A lone tryptophan sits in a loop near the end of the target, a bacterial TerB family tellurite resistance protein. Together with a neighboring helical surface, it formed the site for a 91-residue minibinder.

Target sequence: MISESAQRLKIMIEKAIEDHKITRDEYDQIIHIATEDGHIDRQEQVLLQQLQEMIENGMVKWGLR

Starting binder: SDEEADNAVLALLLRVERRIYQNPRNPRLARRLLRALIREAKRYAPHIRREWRDFIRDILRRLRNDPRFSPEVKDVFAEFERIADRELAAD

Computed backbone of the complex, before any changes:
């Protein structure tokens, strides 16, 4: 069973990576969703780890500018 | 390449924020993580350093204003705002 905040985080990450870029606003929204409950739960840690790996592999790129 | 440098620093930033939020009362860990972030930003992104300085400073300000962090950890965030200004704007 996935938590409500983890579900929203997954949706936000999926939207952010559709064009293979992550913007500054998307990064900020991702962190906000992950931390709004006062901690990052186990499901959210997995989702953020997956995003981190996609960035490291070049599948998602920095699109700040 | 700029792209590889951006990706390396962004991935590290994400990891740093994750661990800082998991340890909101640990100033030693926060200092260690932020030192590593500054070091990598200097090393891998010299030609985009000002952009990373501005982003990292904005993040540190957000962290300082978050009531979850202890005063000692917030002091580390303030310290690293100054360090980012000095070390990522040099050259």
């Amino acid at each position: 069973m996935i938590s409500e905040s983890a579900q929203r985080l997954k949706i936000m990450i999926e939207k952010a990576i559709e064009d293979h870029k992550i913007t500054r606003d998307e990064y900020d929204q991702i962190i906000h969703i992950a931390t709004e409950d006062g901690h990052i739960d186990r499901q959210e840690q997995v989702l953020l780890q997956q995003l981190q790996e996609m960035i490291e592999n070049g599948m998602v790129k920095w699109g700040l500018r | 390449s700029d792209e590889e440098a951006d990706n390396a620093v962004l991935a590290l930033l994400l990891r740093v924020e994750r661990r800082i939020y998991q340890n909101p009362r640990n100033p030693r860990l926060a200092r260690r993580l932020l030192r590593a972030l500054i070091r990598e930003a200097k090393r891998y992104a010299p030609h985009i350093r000002r952009e990373w300085r501005d982003f990292i400073r904005d993040i540190l300000r957000r962290l300082r204003n978050d009531p979850r962090f202890s005063p000692e950890v917030k002091d580390v965030f303030a310290e690293f705002e100054r360090i980012a200004d000095r070390e990522l704007a040099a050259d």

All structures and binding outcomes here were computed, and none was measured. Each mutant was built on the current lead, the best design up to that point. Mutated residues belong to the binder, and the partners they touched belong to the target.

The first mutant combined N7→A and L14→A in helix 1. N7 had hydrogen-bonded to the backbone of target I55, while L14 lay against Y27, L51 and Q52. The predicted binding verdict was strongly unfavorable. The binder could not be placed reliably, so the loss of both a polar anchor and nonpolar bulk was only a plausible cause.

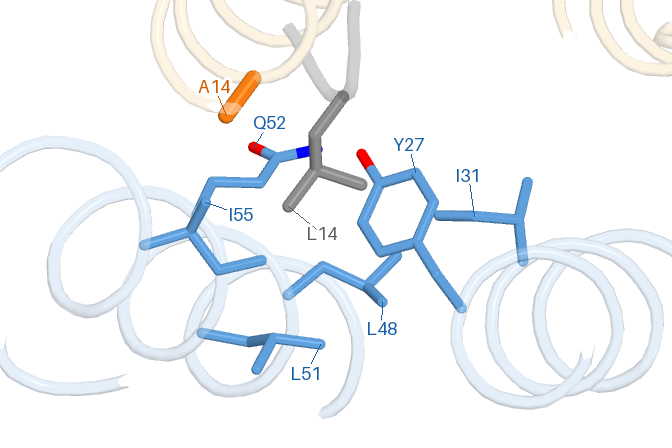
L14→A near target Y27, L51 and Q52, with the old side chain gray, the new one orange and target residues blue. Only one of the repeated predictions is pictured each time, with dashes for its possible hydrogen bonds; the discussion ignores those that don't recur across predictions.

L14→H changed the same leucine, alongside Y21→F, farther along helix 1 by target T35 and I40. With these in place, the binder was predicted to fall far short of the current lead. Again no trustworthy pose emerged, though histidine may have been too polar for the leucine's surroundings.

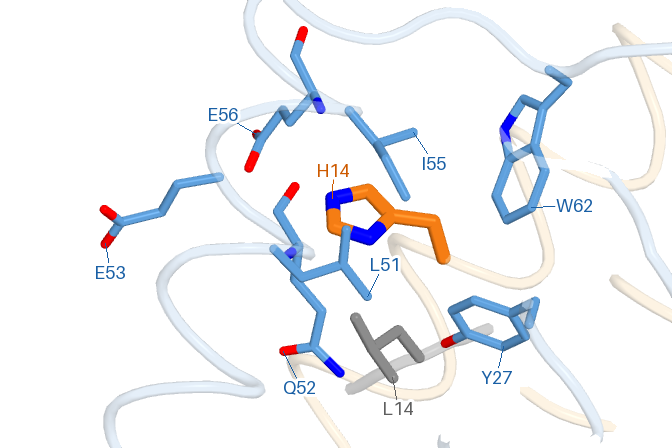
L14→H among target Y27, L51, Q52 and I55.

Next, L14→F was paired with W52→Y in helix 3, where the tryptophan had touched target W62. Affinity was expected to drop sharply. F14 reached I22, I31 and I55, and Y52 shifted to L64, while binder N7 and R18 lost hydrogen bonds. The larger ring may have pushed helix 1 out of position.

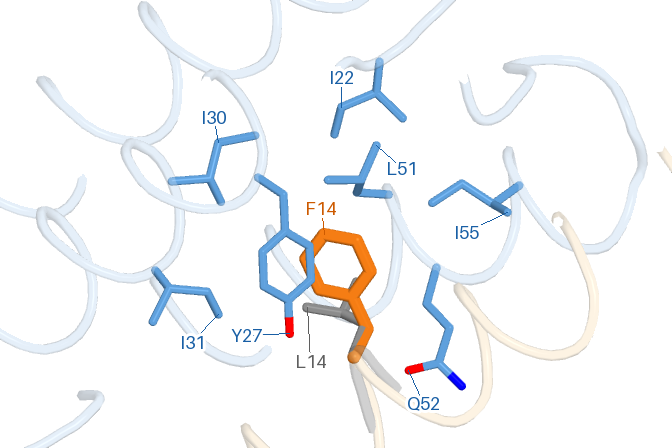
L14→F with target I22, Y27, I31, L51 and I55.

E3→Q and R18→M replaced two charged residues of helix 1. E3 had formed a salt bridge with target K61, and R18 had hydrogen-bonded to Q45, Q49 and Q52. When they went in, predicted affinity rose, and this mutant became the current lead. Q3 still touched K61, while M18 settled against I40 and L48. Methionine plausibly suited those nonpolar residues, although neither mutation was tested alone.

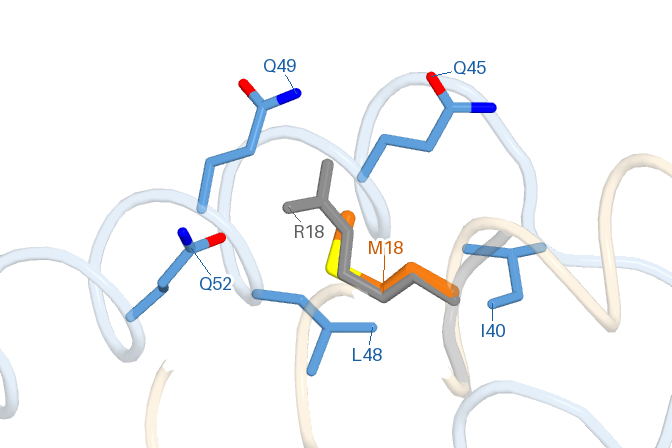
R18→M beside target I40, Q45, L48, Q49 and Q52.

N7→L replaced an asparagine resting on target I55. This binder was modelled to bind more weakly than the current lead. L7 touched both I55 and K61, but its side chain could not hydrogen-bond, a probable handicap beside exposed target backbone.

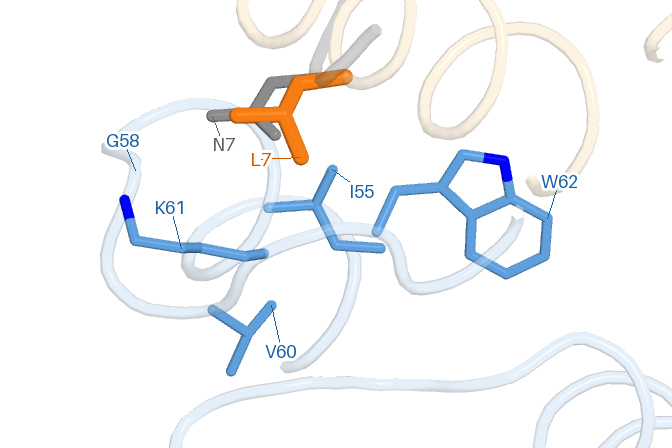
N7→L near target I55, V60, K61 and W62.

L14→A returned with E51→L in helix 3, where the glutamate had touched target L64 and formed a salt bridge with R65. The computed verdict was a large loss. A14 kept Y27 but let go of L51 and Q52, and L51 of the binder touched R65 without pairing charges. Either change could have been costly.

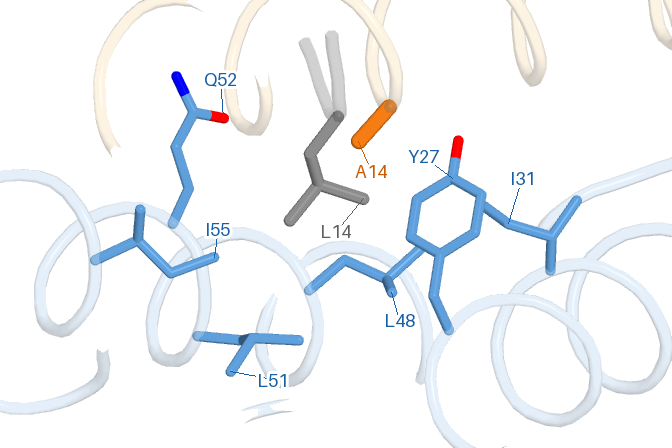
L14→A facing target Y27, L51 and Q52.

Y21→D and F55→I removed two aromatic rings, the first from target T35 and I40, the second, in helix 3, from R24, Y27 and W62. The binding prediction was highly unfavorable. D21 bonded to the I40 backbone but left T35, and the new isoleucine missed Y27. Binder R68 also lost its bond to T35. The smaller side chains probably covered the surface less well.

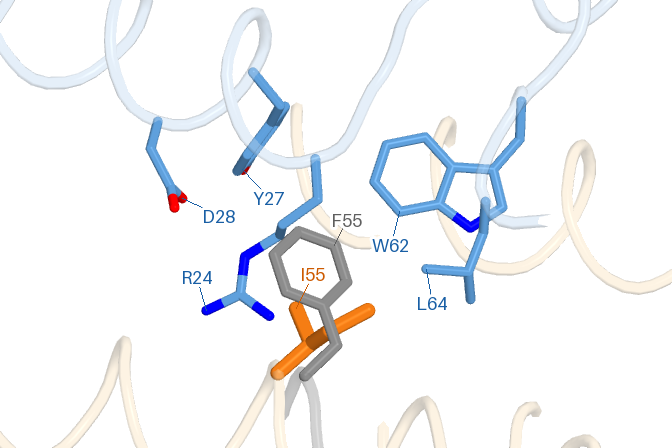
F55→I beside target R24, Y27 and W62.

Q3→L and D6→E altered the start of helix 1, which had touched target K61 and W62. With both in place, the modelled binder underperformed the current lead. E6 stayed on W62, but L3 found no lasting partner, suggesting that a polar residue better suited the lysine's neighborhood.

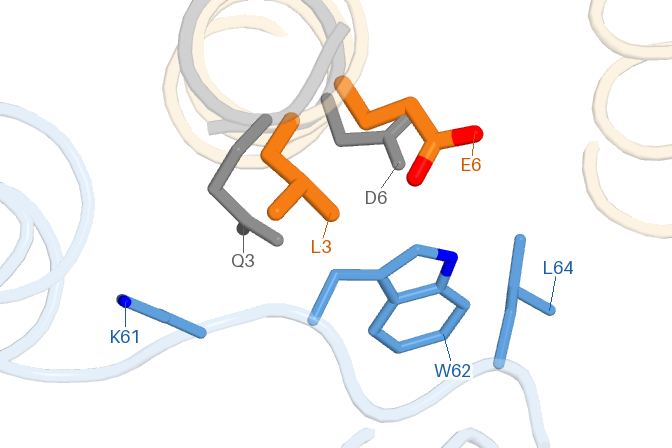
Q3→L and D6→E near target K61, W62 and L64.

N7→Y, at the contact with target I55, came with R68→D in a binder loop that had hydrogen-bonded to the backbone of T35 and G38. Affinity was expected to decrease steeply. Y7 moved to G58 and K61, and D68 merely touched G38. The ring may have been too bulky, and aspartate could not donate arginine's hydrogen bonds.

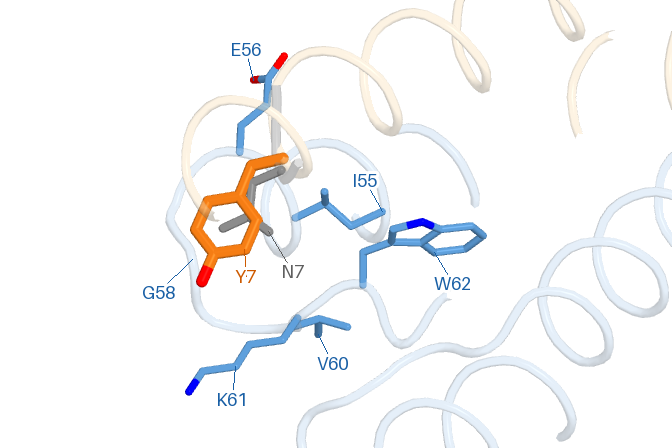
N7→Y with target I55, G58 and K61.

A11→S changed a helix 1 alanine lying on target I55 and E56, while F55→M replaced the ring against R24, Y27 and W62. When both were introduced, predicted affinity held, and the current lead was kept. S11 traded I55 for a hydrogen bond to Q52. M55 retained the ring's partners, perhaps because it had the reach that isoleucine lacked.

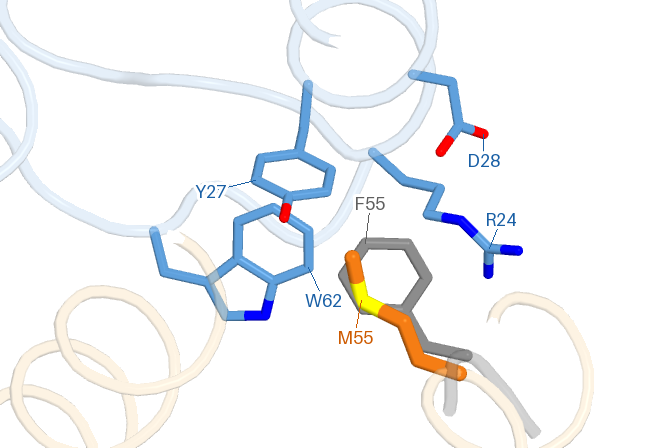
F55→M among target R24, Y27 and W62.

L10→A shortened a helix 1 side chain nestled among target Y27, I55 and W62. This binder was predicted to bind more strongly, and it became the current lead. A10 touched only W62, but binder Q3 and N7 gained hydrogen bonds to the backbone of W62 and V60, respectively, and binder A11 reached Q52. Less bulk probably let the helix settle closer to the target loop.

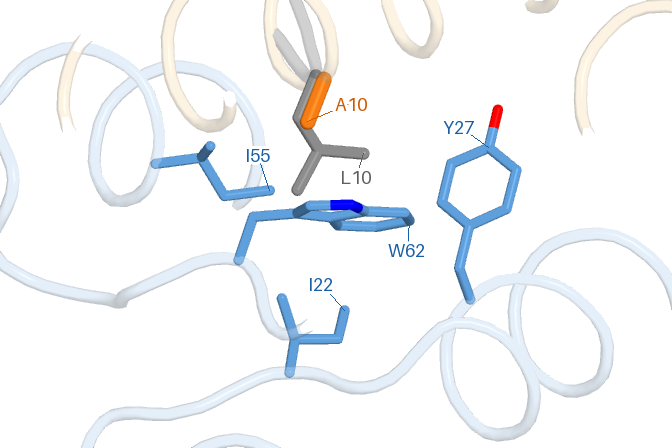
L10→A next to target Y27, I55 and W62.

Q3→D replaced the glutamine bonded to the target W62 backbone, and A10→L enlarged the alanine touching that same residue. The computed verdict was a loss. D3 exchanged the backbone bond for salt bridges with K61 and R65, and L10 regained Y27 and I55. Charge pairing apparently did not make up for the lost bond and restored bulk.

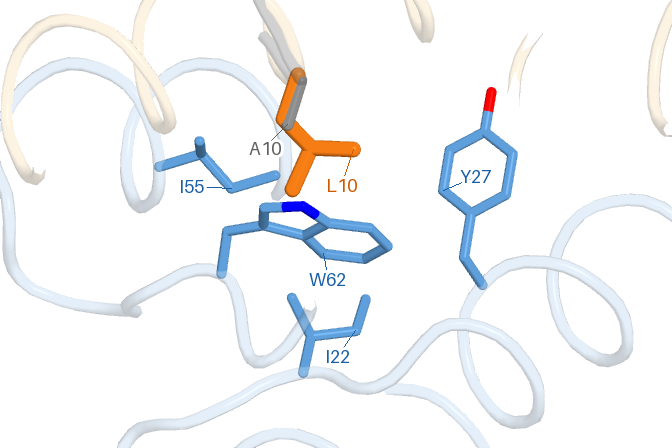
A10→L next to target Y27, I55 and W62.

R19→A trimmed a helix 1 arginine that had no consistent partner on the target. The predicted verdict was neutral, and the mutation was not kept. Alanine made no lasting contact either, as befitted a position outside the interface.

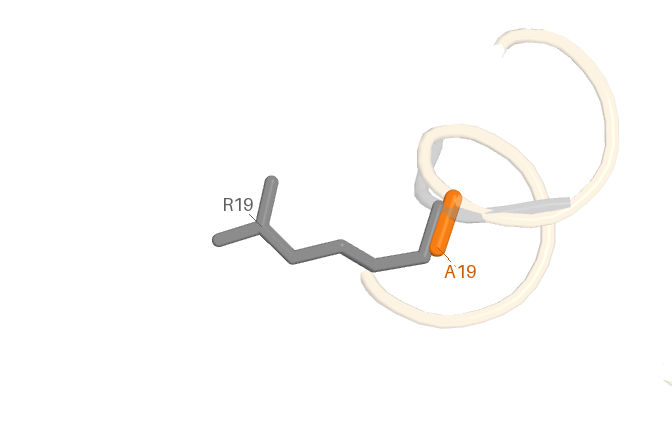
R19→A, with no target residue near enough to be drawn.

N7→D changed an asparagine that by now hydrogen-bonded to the backbone of target I55, V60 and W62. With it in place, the binder was predicted to trail the current lead. D7 touched K61 but kept only the W62 bond. The likely reason was that aspartate, unlike asparagine, had no side-chain NH to offer backbone carbonyls.

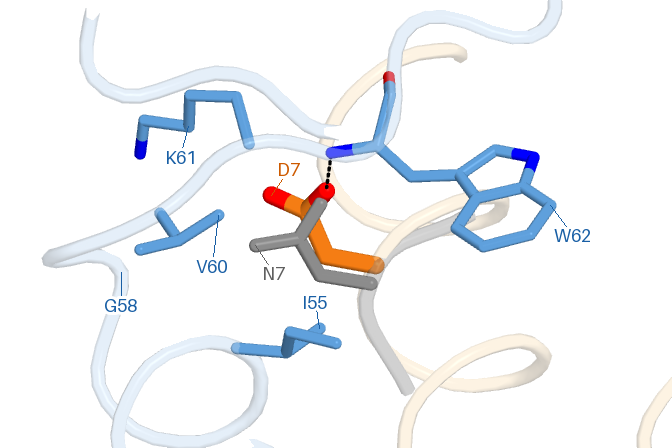
N7→D beside target I55, V60, K61 and W62.

L13→T in helix 1 and I59→R in helix 3 both bordered target Y27, which the leucine leaned on and the isoleucine only grazed. Affinity was expected to stay about level, and neither was carried forward. R59 met Y27, and both it and binder R62 formed salt bridges with D28. However, binder T13 and E17 made less contact with Y27, so gains and losses may have cancelled.

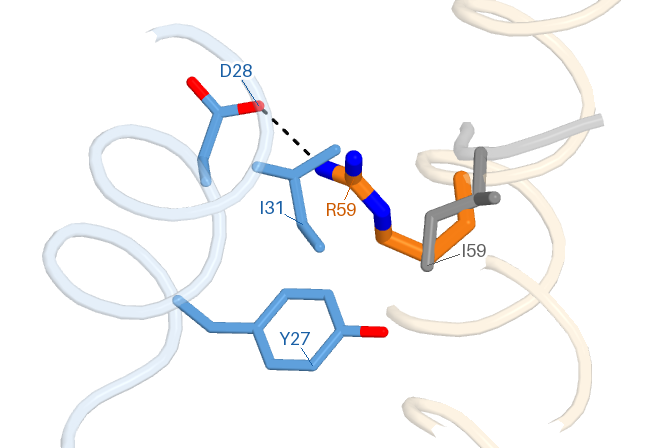
I59→R near target Y27, D28 and I31.

D58→W replaced a helix 3 aspartate paired with target R24. When it went in, computed affinity hardly moved, leaving the current lead unchanged. W58 only brushed D28, but binder R62 gained a salt bridge there, possibly compensating for the one lost.

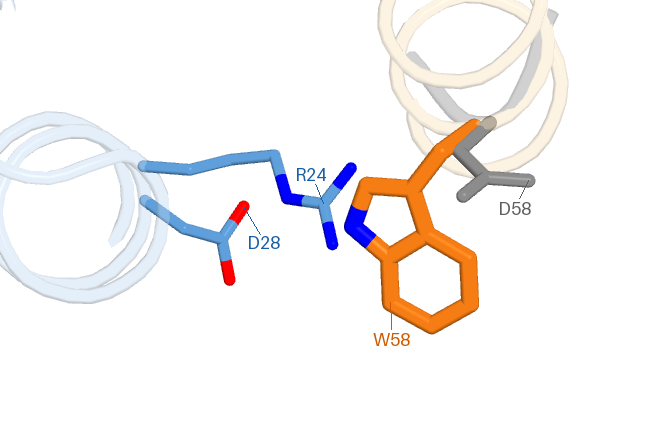
D58→W with target R24 and D28.

A10→L and M18→R restored two starting residues, where alanine had touched target W62 and methionine Q45 and L48. This binder was modelled to bind far more weakly. L10 again met Y27 and I55, and R18 hydrogen-bonded to Q52. The result fitted the idea that bulk at position 10 and charge at position 18 cost more than their contacts returned.

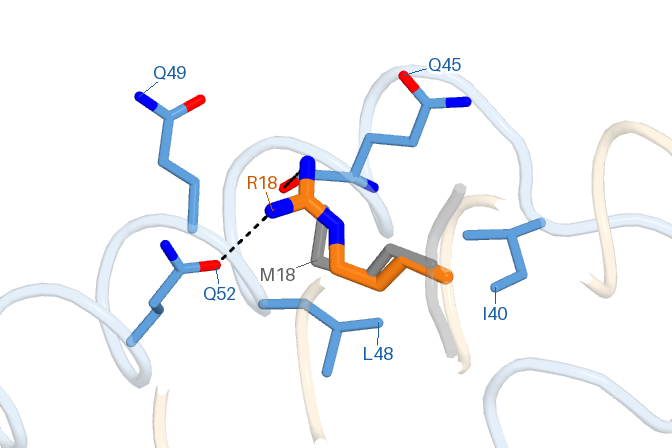
M18→R beside target Q45, L48, Q49 and Q52.

D6→N and D58→Y removed two aspartates, one against target W62 and the other paired with R24. The computed verdict was a gain, making this the current lead. N6 stayed on W62, while Y58 lay against D28 and hydrogen-bonded to it. Binder M18 reached I40, Y21 reached I31, and R62 paired with D28. Shedding negative charge may have helped against this acidic target, but neither mutation could be credited alone.

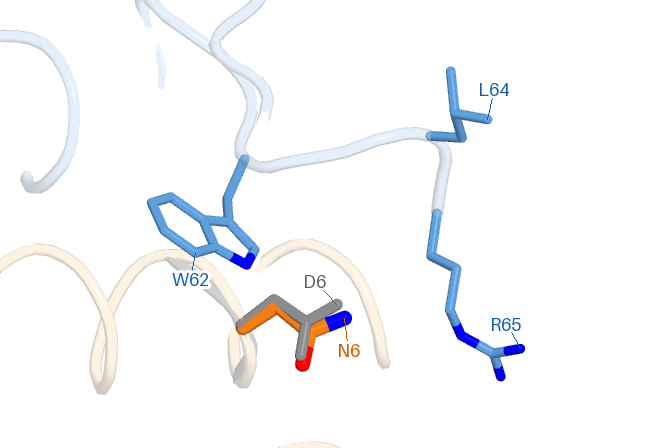
D6→N near target W62, L64 and R65.

N7→M replaced the asparagine bonded to target I55, V60 and W62, and I59→M changed a residue skimming Y27 and D28. The predicted verdict was heavily unfavorable. M7 touched only G58, M59 had no stable partner, and binder Q3 lost its bond to W62. As with other mutants at position 7, losing the amide was the likelier cause.

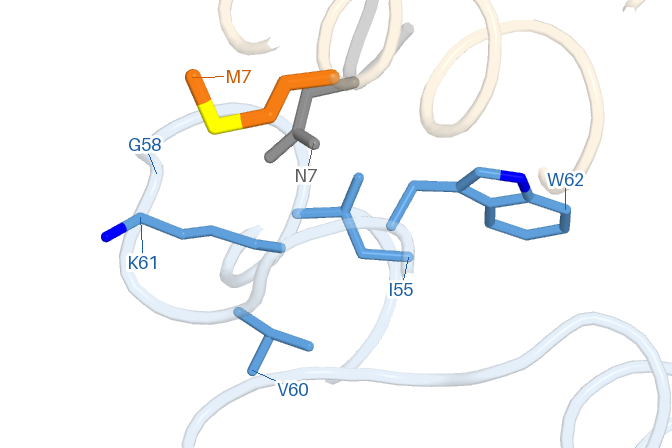
N7→M among target I55, G58, V60 and W62.

The best design overall carried E3→Q, D6→N, L10→A, R18→M and D58→Y. Its interface was modelled with confidence, and it was predicted to bind far better than the starting binder.

Final binder: SDQEANNAVAALLLRVEMRIYQNPRNPRLARRLLRALIREAKRYAPHIRREWRDFIRYILRRLRNDPRFSPEVKDVFAEFERIADRELAAD

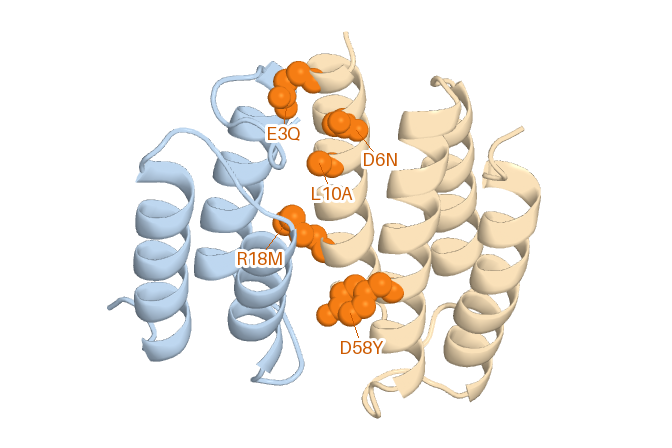
The final complex, with the target pale blue, the binder pale orange and side chains that differ from the start as orange spheres.

Against this target, the predictions favored a first helix lying close to the W62 loop, with glutamine at binder position 3 and asparagine at 7 bonding to the target backbone, and a small alanine at 10 leaving them room. Farther along, they favored leucine at 14 against target Y27 and L51, and methionine at 18 over I40 and L48. Binder Y21, W52, F55 and R68 completed the interface, although each was changed only alongside another mutation, and methionine appeared tolerable at 55. Asparagine at 6 and tyrosine at 58, facing target W62 and D28, were favored as a pair. The changes to avoid, by these predictions, were replacing binder N7 or L14 and restoring bulk at position 10, even when the new side chain touched more of the target.